Designing an antibody against a Streptomyces YCII-related domain

This site poses a mixed chemical problem: nonpolar side chains lie beside acidic ones, across helices, strands and loops. A binder must cover the greasy patches while leaving charges and backbone groups with partners or access to water. The target is a YCII-related domain-containing protein from Streptomyces, and the binder is an antibody Fv. All structures and binding outcomes here are computed, with no measurements behind them.

Target: MLHLLFLHYVGSEQDASPFVEGHVAYLEQHHRDGTFLVSGQTVPAAIGGAIIAHGVDRGTIEQITEQDPFVAHGVAKYTITTITPGRVHASLADVLSV

Starting design: VH: QVQLVQSGSELKKPGASVRISCKASGYTFTYFDMNWVRQAPGQGLEWMGWIEAYTGETTYAQAFTGRFVFSLDTSVNTAYLQINSLEAGDTAVYYCARLPFFFFGPEDYWGQGTLVTVSS VL: QSALTQPPSASGSPGQSVTISCTGTSSDVGSGILVSWYQQHPGSAPKLIIYENSKRPSGVPDRFSGSKSGNTASLTVSGLQAEDEADYYCSSTNLDRTAVFGGGTKLTVL

The two are predicted to dock like this:
Amino acid sequence: MLHLLFLHYVGSEQDASPFVEGHVAYLEQHHRDGTFLVSGQTVPAAIGGAIIAHGVDRGTIEQITEQDPFVAHGVAKYTITTITPGRVHASLADVLSV
Amino acid sequence: QVQLVQSGSELKKPGASVRISCKASGYTFTYFDMNWVRQAPGQGLEWMGWIEAYTGETTYAQAFTGRFVFSLDTSVNTAYLQINSLEAGDTAVYYCARLPFFFFGPEDYWGQGTLVTVSS
Amino acid sequence: QSALTQPPSASGSPGQSVTISCTGTSSDVGSGILVSWYQQHPGSAPKLIIYENSKRPSGVPDRFSGSKSGNTASLTVSGLQAEDEADYYCSSTNLDRTAVFGGGTKLTVL
Repeated sequence: MLHLLFLHYVGSEQDASPFVEGHVAYLEQHHRDGTFLVSGQTVPAAIGGAIIAHGVDRGTIEQITEQDPFVAHGVAKYTITTITPGRVHASLADVLSV
Repeated sequence: QVQLVQSGSELKKPGASVRISCKASGYTFTYFDMNWVRQAPGQGLEWMGWIEAYTGETTYAQAFTGRFVFSLDTSVNTAYLQINSLEAGDTAVYYCARLPFFFFGPEDYWGQGTLVTVSS
Repeated sequence: QSALTQPPSASGSPGQSVTISCTGTSSDVGSGILVSWYQQHPGSAPKLIIYENSKRPSGVPDRFSGSKSGNTASLTVSGLQAEDEADYYCSSTNLDRTAVFGGGTKLTVL
């Protein structure tokens, strides 16, 4: 399963600024454990952030998103869309275990 | 490889206008902001603001919310800084820069700088 | 007021260590805020040497280290070499991608 995680600020971006270091550490932890394959700033930037996650079930990714310091401090929320990969480019087949 | 190549130095009189170009290559221009940074002779760096190449949206630092205008031509991957009604205090080197942001990792890219000299 | 405060100058002898401070408010250097450091040699554009408080970009020697405590970020340059003579700037960035630079520190290698 792939999970598409879209991060949206609840209030202003300035409200979230004090928690950026903690948020970066959270992202790095899940990149190291292989759950987060990609994370990045949206284009346009005002929409927020996005993460491509893999290797855990829907319930587990929901728990992982609740651990984000941005979520824990009420300054952002995630929208989660889960897909079953149908077509996969050959360069990603091993990464996605398909 | 990422490159930011700026237009050449300018000598202007007070009250004139100048437009500095910054041509980008080696990356998808519309995916990143372009920042402008001023450095007066013997002085420190001043962040002037950014333009988001995808939307054309601009943000200016408070000191630069008048005579300074950011723009783009995405067909040629070029950002512009226009300075209107030049004053002697506008004498500085002006840099375009793609600055790091917490999702994008440690890469910074700077133009070579454009010296604008304003004298009577 | 959003300017970051740095000492205007610092100096050390070859092989020694020098620490440059960068002090701001809780909103621009404080807890949870990320600070960068730039090196600028005369006649050249700045170059990033520290990002996210303490991380080094590829190609930056490990004798450059960054830290942060309270509202003060610090750049330490150890094992000073002649080429370390430059201006050094701290910077912080908000999530709206607005930024502020410190006033700069001229490092002299004696």

Numbering runs sequentially along each chain, not by an antibody scheme. Each variant is compared with the working design, the best so far.

Variant 1. Light-chain G32, in CDR-L1, hydrogen-bonds backbone to backbone with target V20 and E21. Might G32→R make a weaker binder? Result: Yes, far weaker by prediction, so it is dropped. No reliable binding pose emerges. Such a close backbone approach probably leaves little room for a side chain.

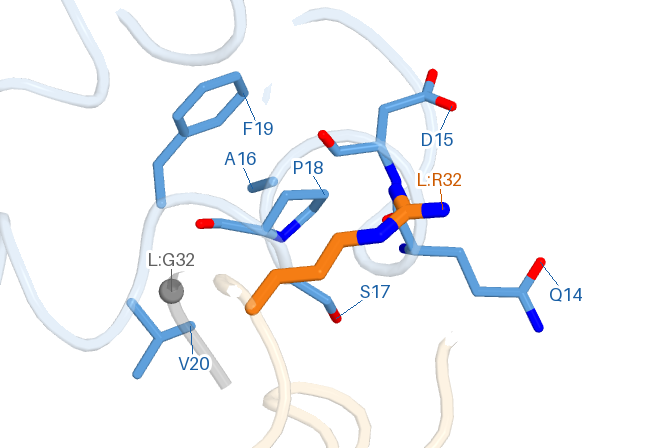
Light-chain G32→R overlaid on the earlier pose near target Q14 through V20, with the old side chain gray, the new one orange and the target blue. Only one of the repeated predictions is pictured each time, with dashes for its possible hydrogen bonds; the text follows the consensus of the predictions, so the two can differ.

Variant 2. Next door, light-chain S31 only grazes target P18. What does S31→L do to the strength of the complex? Result: It weakens the modelled complex greatly, and serine stays. The placement becomes uncertain. So faint a contact cannot explain this, though leucine may disturb the loop's shape.

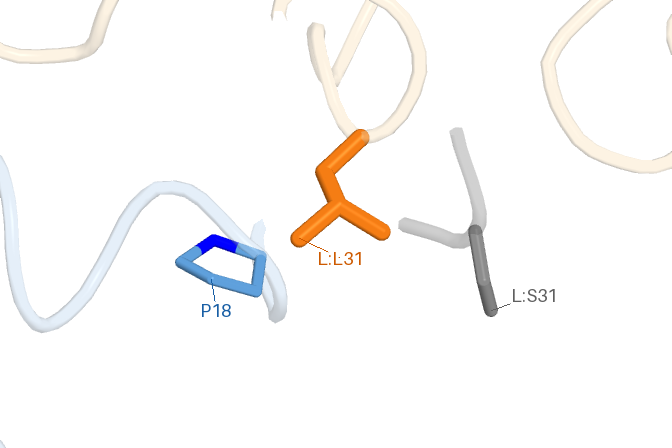
Light-chain S31→L overlaid on the earlier pose beside target P18.

Variant 3. Heavy-chain Y54, in CDR-H2, rests against target V43 and P44. Would Y54→I be expected to raise or lower binding? Result: Neither; predicted binding is about the same, and tyrosine stays. Isoleucine covers the same nonpolar pair, suggesting that an aromatic ring is not essential.

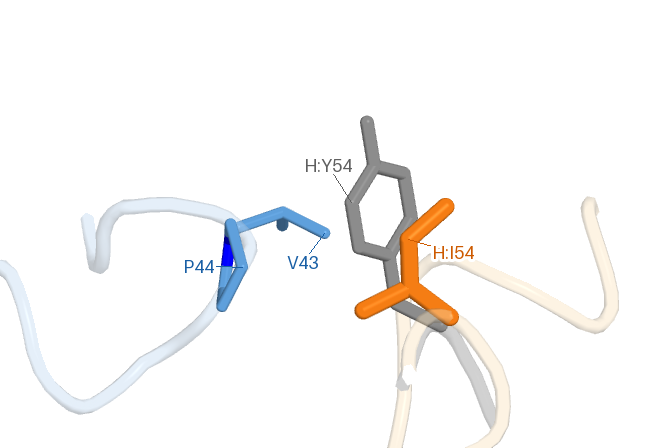
Heavy-chain Y54→I beside target V43 and P44.

Variant 4. Heavy-chain Y31, in CDR-H1, brushes target V43, while light-chain I33, in CDR-L1, lies against target S17. Is heavy-chain Y31→F/light-chain I33→Y predicted to strengthen or weaken binding? Result: It is predicted to strengthen it, and both swaps enter the working design. F31 now packs against target V43, and Y33 spans target S17 and P18. Rings suit valine and proline surfaces, so either swap could help, but their contributions cannot be separated.

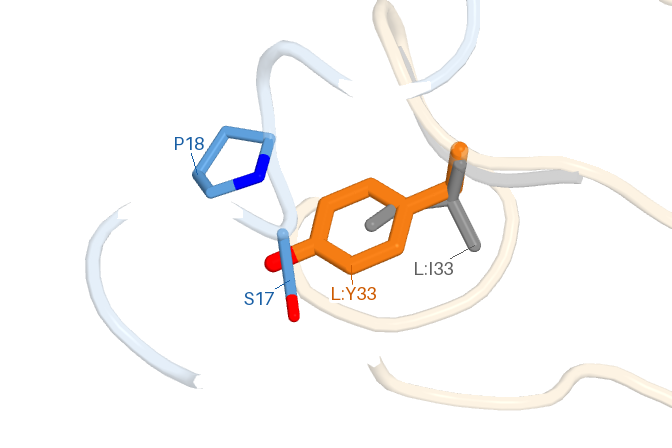
Light-chain I33→Y beside target S17 and P18.

Variant 5. Light-chain S31 still makes only glancing contact with target P18. Should S31→G go into an affinity-maturation round? Result: No; it undermines predicted binding. Glycine skims target S17 and P18. Light-chain Y33 gains a hydrogen bond to target Q14 but leaves P18, and light-chain G32 loses its backbone bonds. With both larger and smaller replacements faring worse, serine probably helps set the loop's shape.

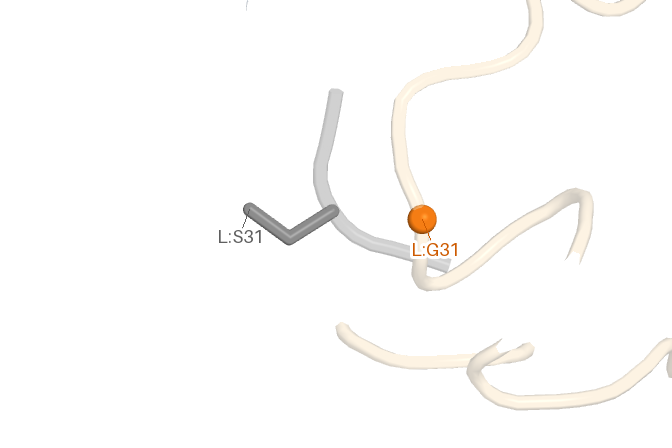
Light-chain S31→G, with the old binder overlaid on the new pose.

Variant 6. Light-chain L95, in CDR-L3, nestles among target Y9, E13, A16, S17 and V20, with a backbone hydrogen bond to S17. Would L95→R leave the antibody a weaker binder? Result: Yes, much weaker in the model, so leucine stays. No dependable pose is found. Despite the nearby glutamate, this pocket is probably too confined and nonpolar for a long, charged side chain.

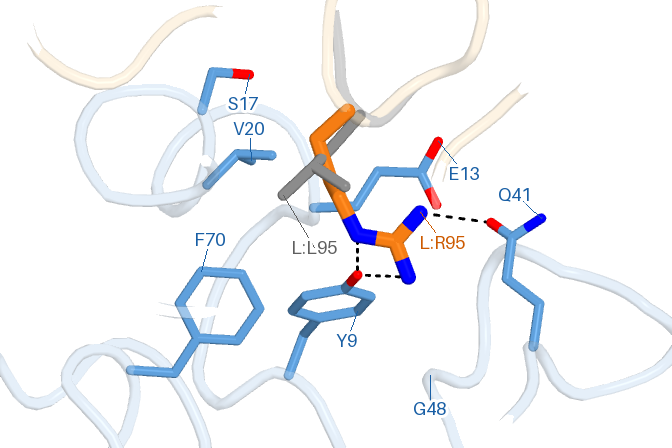
Light-chain L95→R among target Y9, E13, S17, V20, Q41, G48 and F70.

Variant 7. Heavy-chain F31 covers target V43, and light-chain G32 bonds to the backbone of target V20 and E21. How does heavy-chain F31→D/light-chain G32→V affect the strength of the complex? Result: Predicted strength falls sharply, and neither swap is kept. The binder has no convincing placement. Aspartate puts charge against a greasy patch, and valine may crowd the backbone contact; either could be responsible.

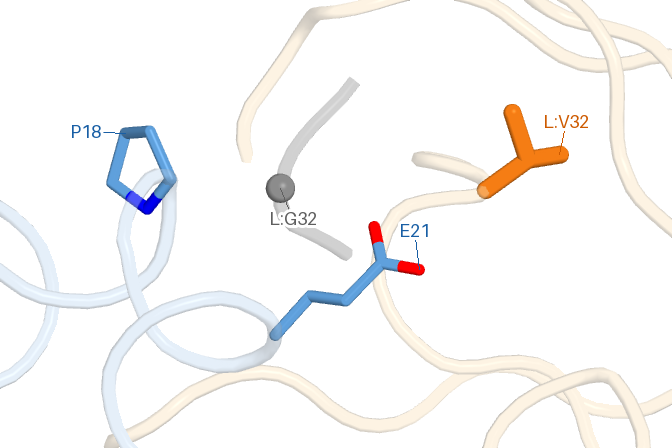
Light-chain G32→V overlaid on the earlier pose near target P18 and E21.

Variant 8. Light-chain K55, in CDR-L2, forms a salt bridge with target E28. Should we expect K55→M to raise or lower binding? Result: Lower it, by a large predicted margin, so lysine stays. The pose becomes unreliable. Methionine has similar reach but no charge. Because light-chain E52 also lies near target E28, lysine may both attract the target and offset repulsion between the two acids.

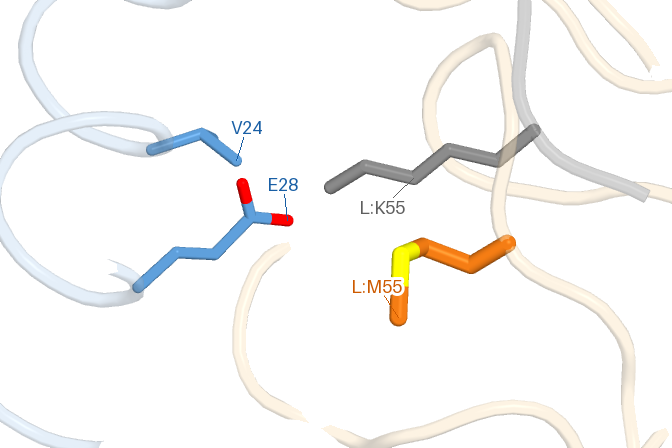
Light-chain K55→M near target V24 and E28.

Variant 9. Heavy-chain Y54 lies over target V43 and P44. Is Y54→K predicted to strengthen or weaken binding? Result: It is predicted to weaken it greatly, and is discarded. No trustworthy pose results. Unlike isoleucine, lysine brings a charge that this nonpolar patch probably cannot compensate.

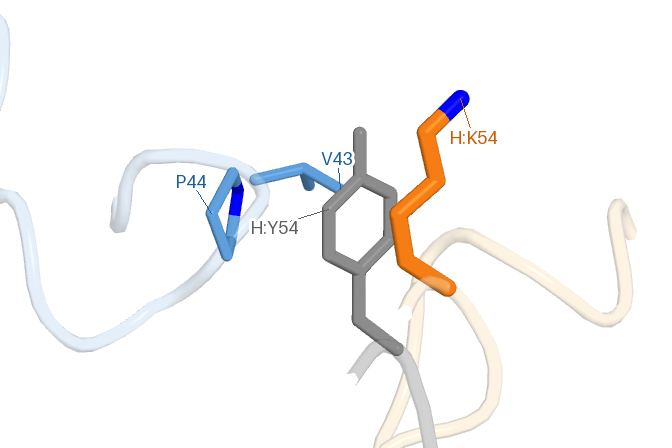
Heavy-chain Y54→K beside target V43 and P44.

Variant 10. Heavy-chain E52 and T55, in CDR-H2, both touch target P44, and E52 hydrogen-bonds to the backbone of target A45. Does E52→F/T55→M belong in affinity maturation? Result: No; it badly undermines modelled binding. The docking is left uncertain. Phenylalanine cannot make glutamate's hydrogen bond, and both replacements add bulk, but neither can be blamed alone.

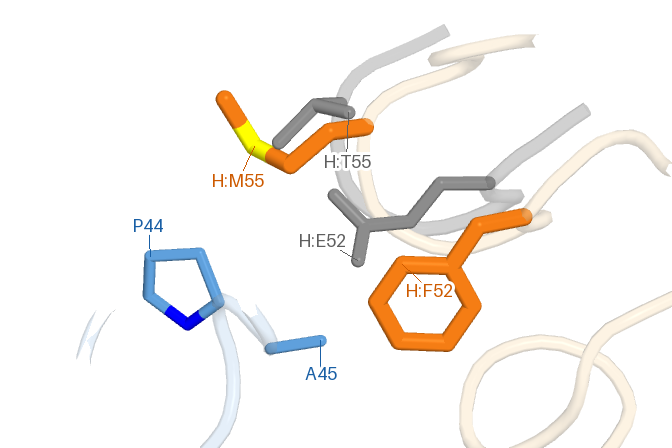
Heavy-chain E52→F/T55→M beside target P44 and A45.

Variant 11. Light-chain Y33 spans target S17 and P18. Might Y33→V give a weaker binder? Result: Yes, a weaker one by prediction, so tyrosine stays. Valine merely grazes target E21. Light-chain G32 loses its bond to target V20, and light-chain R97 leaves target A45. Valine seems too short to cover the surface that tyrosine reaches.

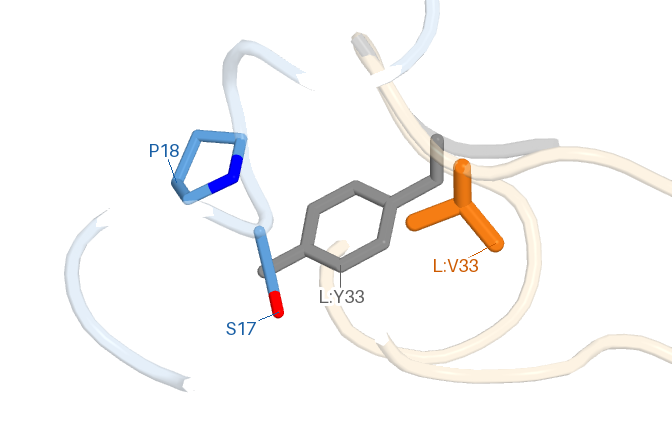
Light-chain Y33→V near target S17 and P18.

Variant 12. Heavy-chain F103, in CDR-H3, sits against the target strand at G40 and Q41. What does F103→W do to the strength of the complex? Result: It strengthens the predicted complex and joins the working design. Tryptophan keeps those contacts and reaches target L7, L27, S39 and G49, while heavy-chain F101 now meets target Q41. The larger ring probably fills space that phenylalanine leaves open over the target's glycines.

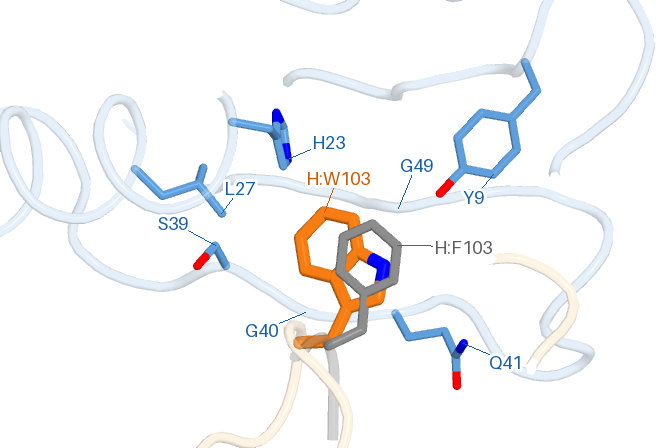
Heavy-chain F103→W among target Y9, H23, L27, S39, G40, Q41 and G49.

Variant 13. Light-chain G32 holds its backbone bonds to target V20 and E21. Would G32→N be expected to raise or lower binding? Result: Lower it, steeply in the model, so glycine stays. Asparagine lies against target S17 and P18, and the backbone bonds vanish. Light-chain Y33 leaves target P18, heavy-chain F101 and F102 leave target Q41 and V20 respectively, and light-chain D96 approaches the like-charged target E13. Even a modest side chain seems to displace the binder.

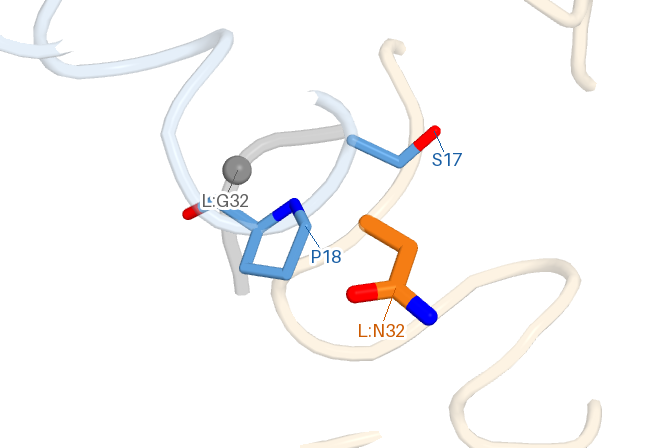
Light-chain G32→N near target S17 and P18, with the old binder overlaid on the new pose.

Variant 14. Heavy-chain Y54 still covers target V43 and P44. Is Y54→F, which removes only a hydroxyl, predicted to strengthen or weaken binding? Result: It is predicted to weaken it, and tyrosine stays. The local packing persists; elsewhere, heavy-chain W103 gains a hydrogen bond to target Y9 and light-chain R97 leaves target A45. These contacts offer no clear explanation, especially as isoleucine, also lacking the hydroxyl, is tolerated in the starting design.

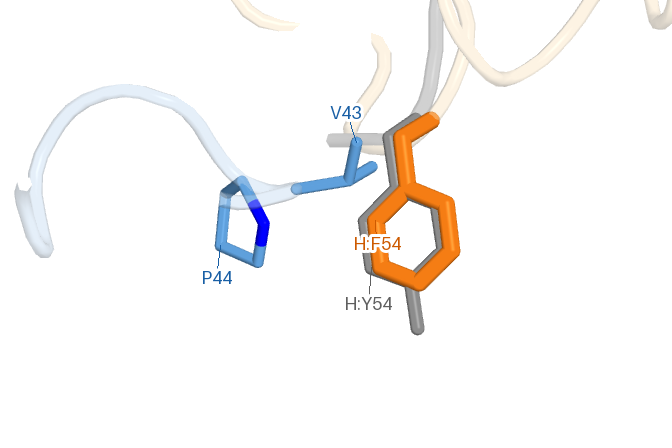
Heavy-chain Y54→F beside target V43 and P44.

Variant 15. Light-chain L95 now touches target F70 as well as Y9, E13, A16, S17 and V20. Should L95→V go forward in affinity maturation? Result: Yes; it boosts predicted binding and enters the working design. Valine gives up target V20 and F70 but keeps the rest, including the backbone bond to S17, and heavy-chain F102 picks up target F70. A compact nonpolar side chain may let the neighboring loops settle together better.

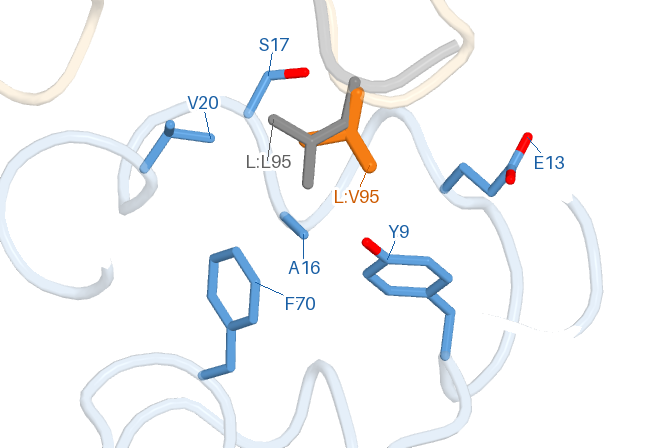
Light-chain L95→V among target Y9, E13, A16, S17, V20 and F70.

Variant 16. Light-chain N94, in CDR-L3, just brushes target S17. Would N94→A make a weaker binder? Result: Not weaker, just about equivalent by prediction, and asparagine stays. Alanine only skims target Q14 and S17, so this side chain probably contributes little.

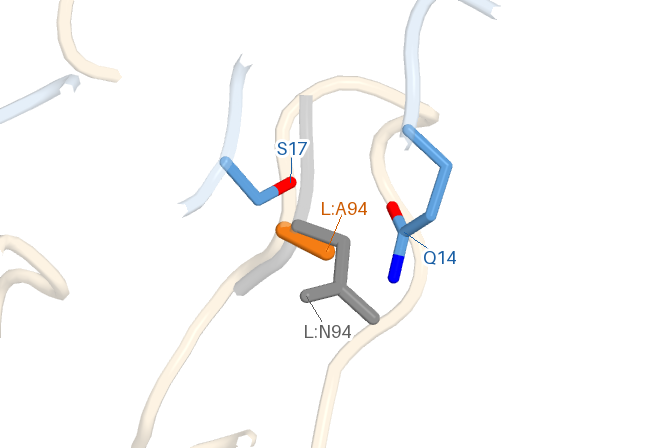
Light-chain N94→A near target Q14 and S17.

The best design overall is variant 15, carrying heavy-chain Y31→F/F103→W and light-chain I33→Y/L95→V. It is predicted to bind far better than the start, with a confidently modelled interface.

Final design: VH: QVQLVQSGSELKKPGASVRISCKASGYTFTFFDMNWVRQAPGQGLEWMGWIEAYTGETTYAQAFTGRFVFSLDTSVNTAYLQINSLEAGDTAVYYCARLPFFWFGPEDYWGQGTLVTVSS VL: QSALTQPPSASGSPGQSVTISCTGTSSDVGSGYLVSWYQQHPGSAPKLIIYENSKRPSGVPDRFSGSKSGNTASLTVSGLQAEDEADYYCSSTNVDRTAVFGGGTKLTVL

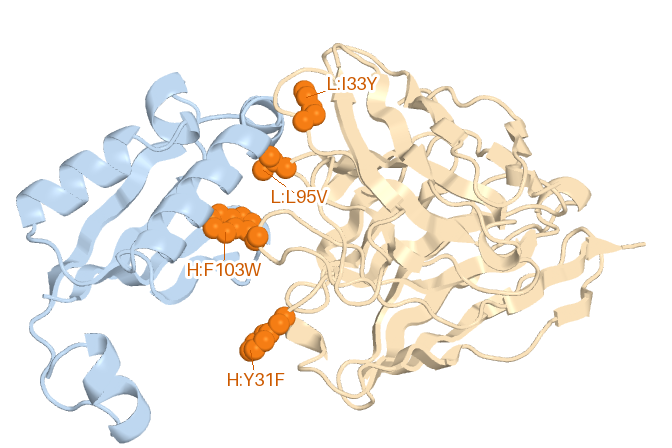
The whole final complex, with the target pale blue, the binder pale orange and side chains that differ from the start as orange spheres.

What does this target want? The predictions favor a large aromatic at heavy-chain 103, over target G40 and Q41, flanked by the phenylalanines of CDR-H3. They favor a compact nonpolar residue at light-chain 95 and tyrosine at light-chain 33, against target S17 and P18. Over target V43 and P44, they favor uncharged packing: heavy-chain F31, and tyrosine or perhaps isoleucine at heavy-chain 54.

They also favor keeping light-chain G32 for its close backbone approach, light-chain S31 beside it, light-chain K55 opposite target E28, and the heavy-chain E52 and T55 pair at target P44 and A45. The swaps to avoid, by these predictions, add a side chain at light-chain 32, put charge at heavy-chain 54 or light-chain 95, or remove the salt bridge. Even the conservative heavy-chain Y54→F is disfavored.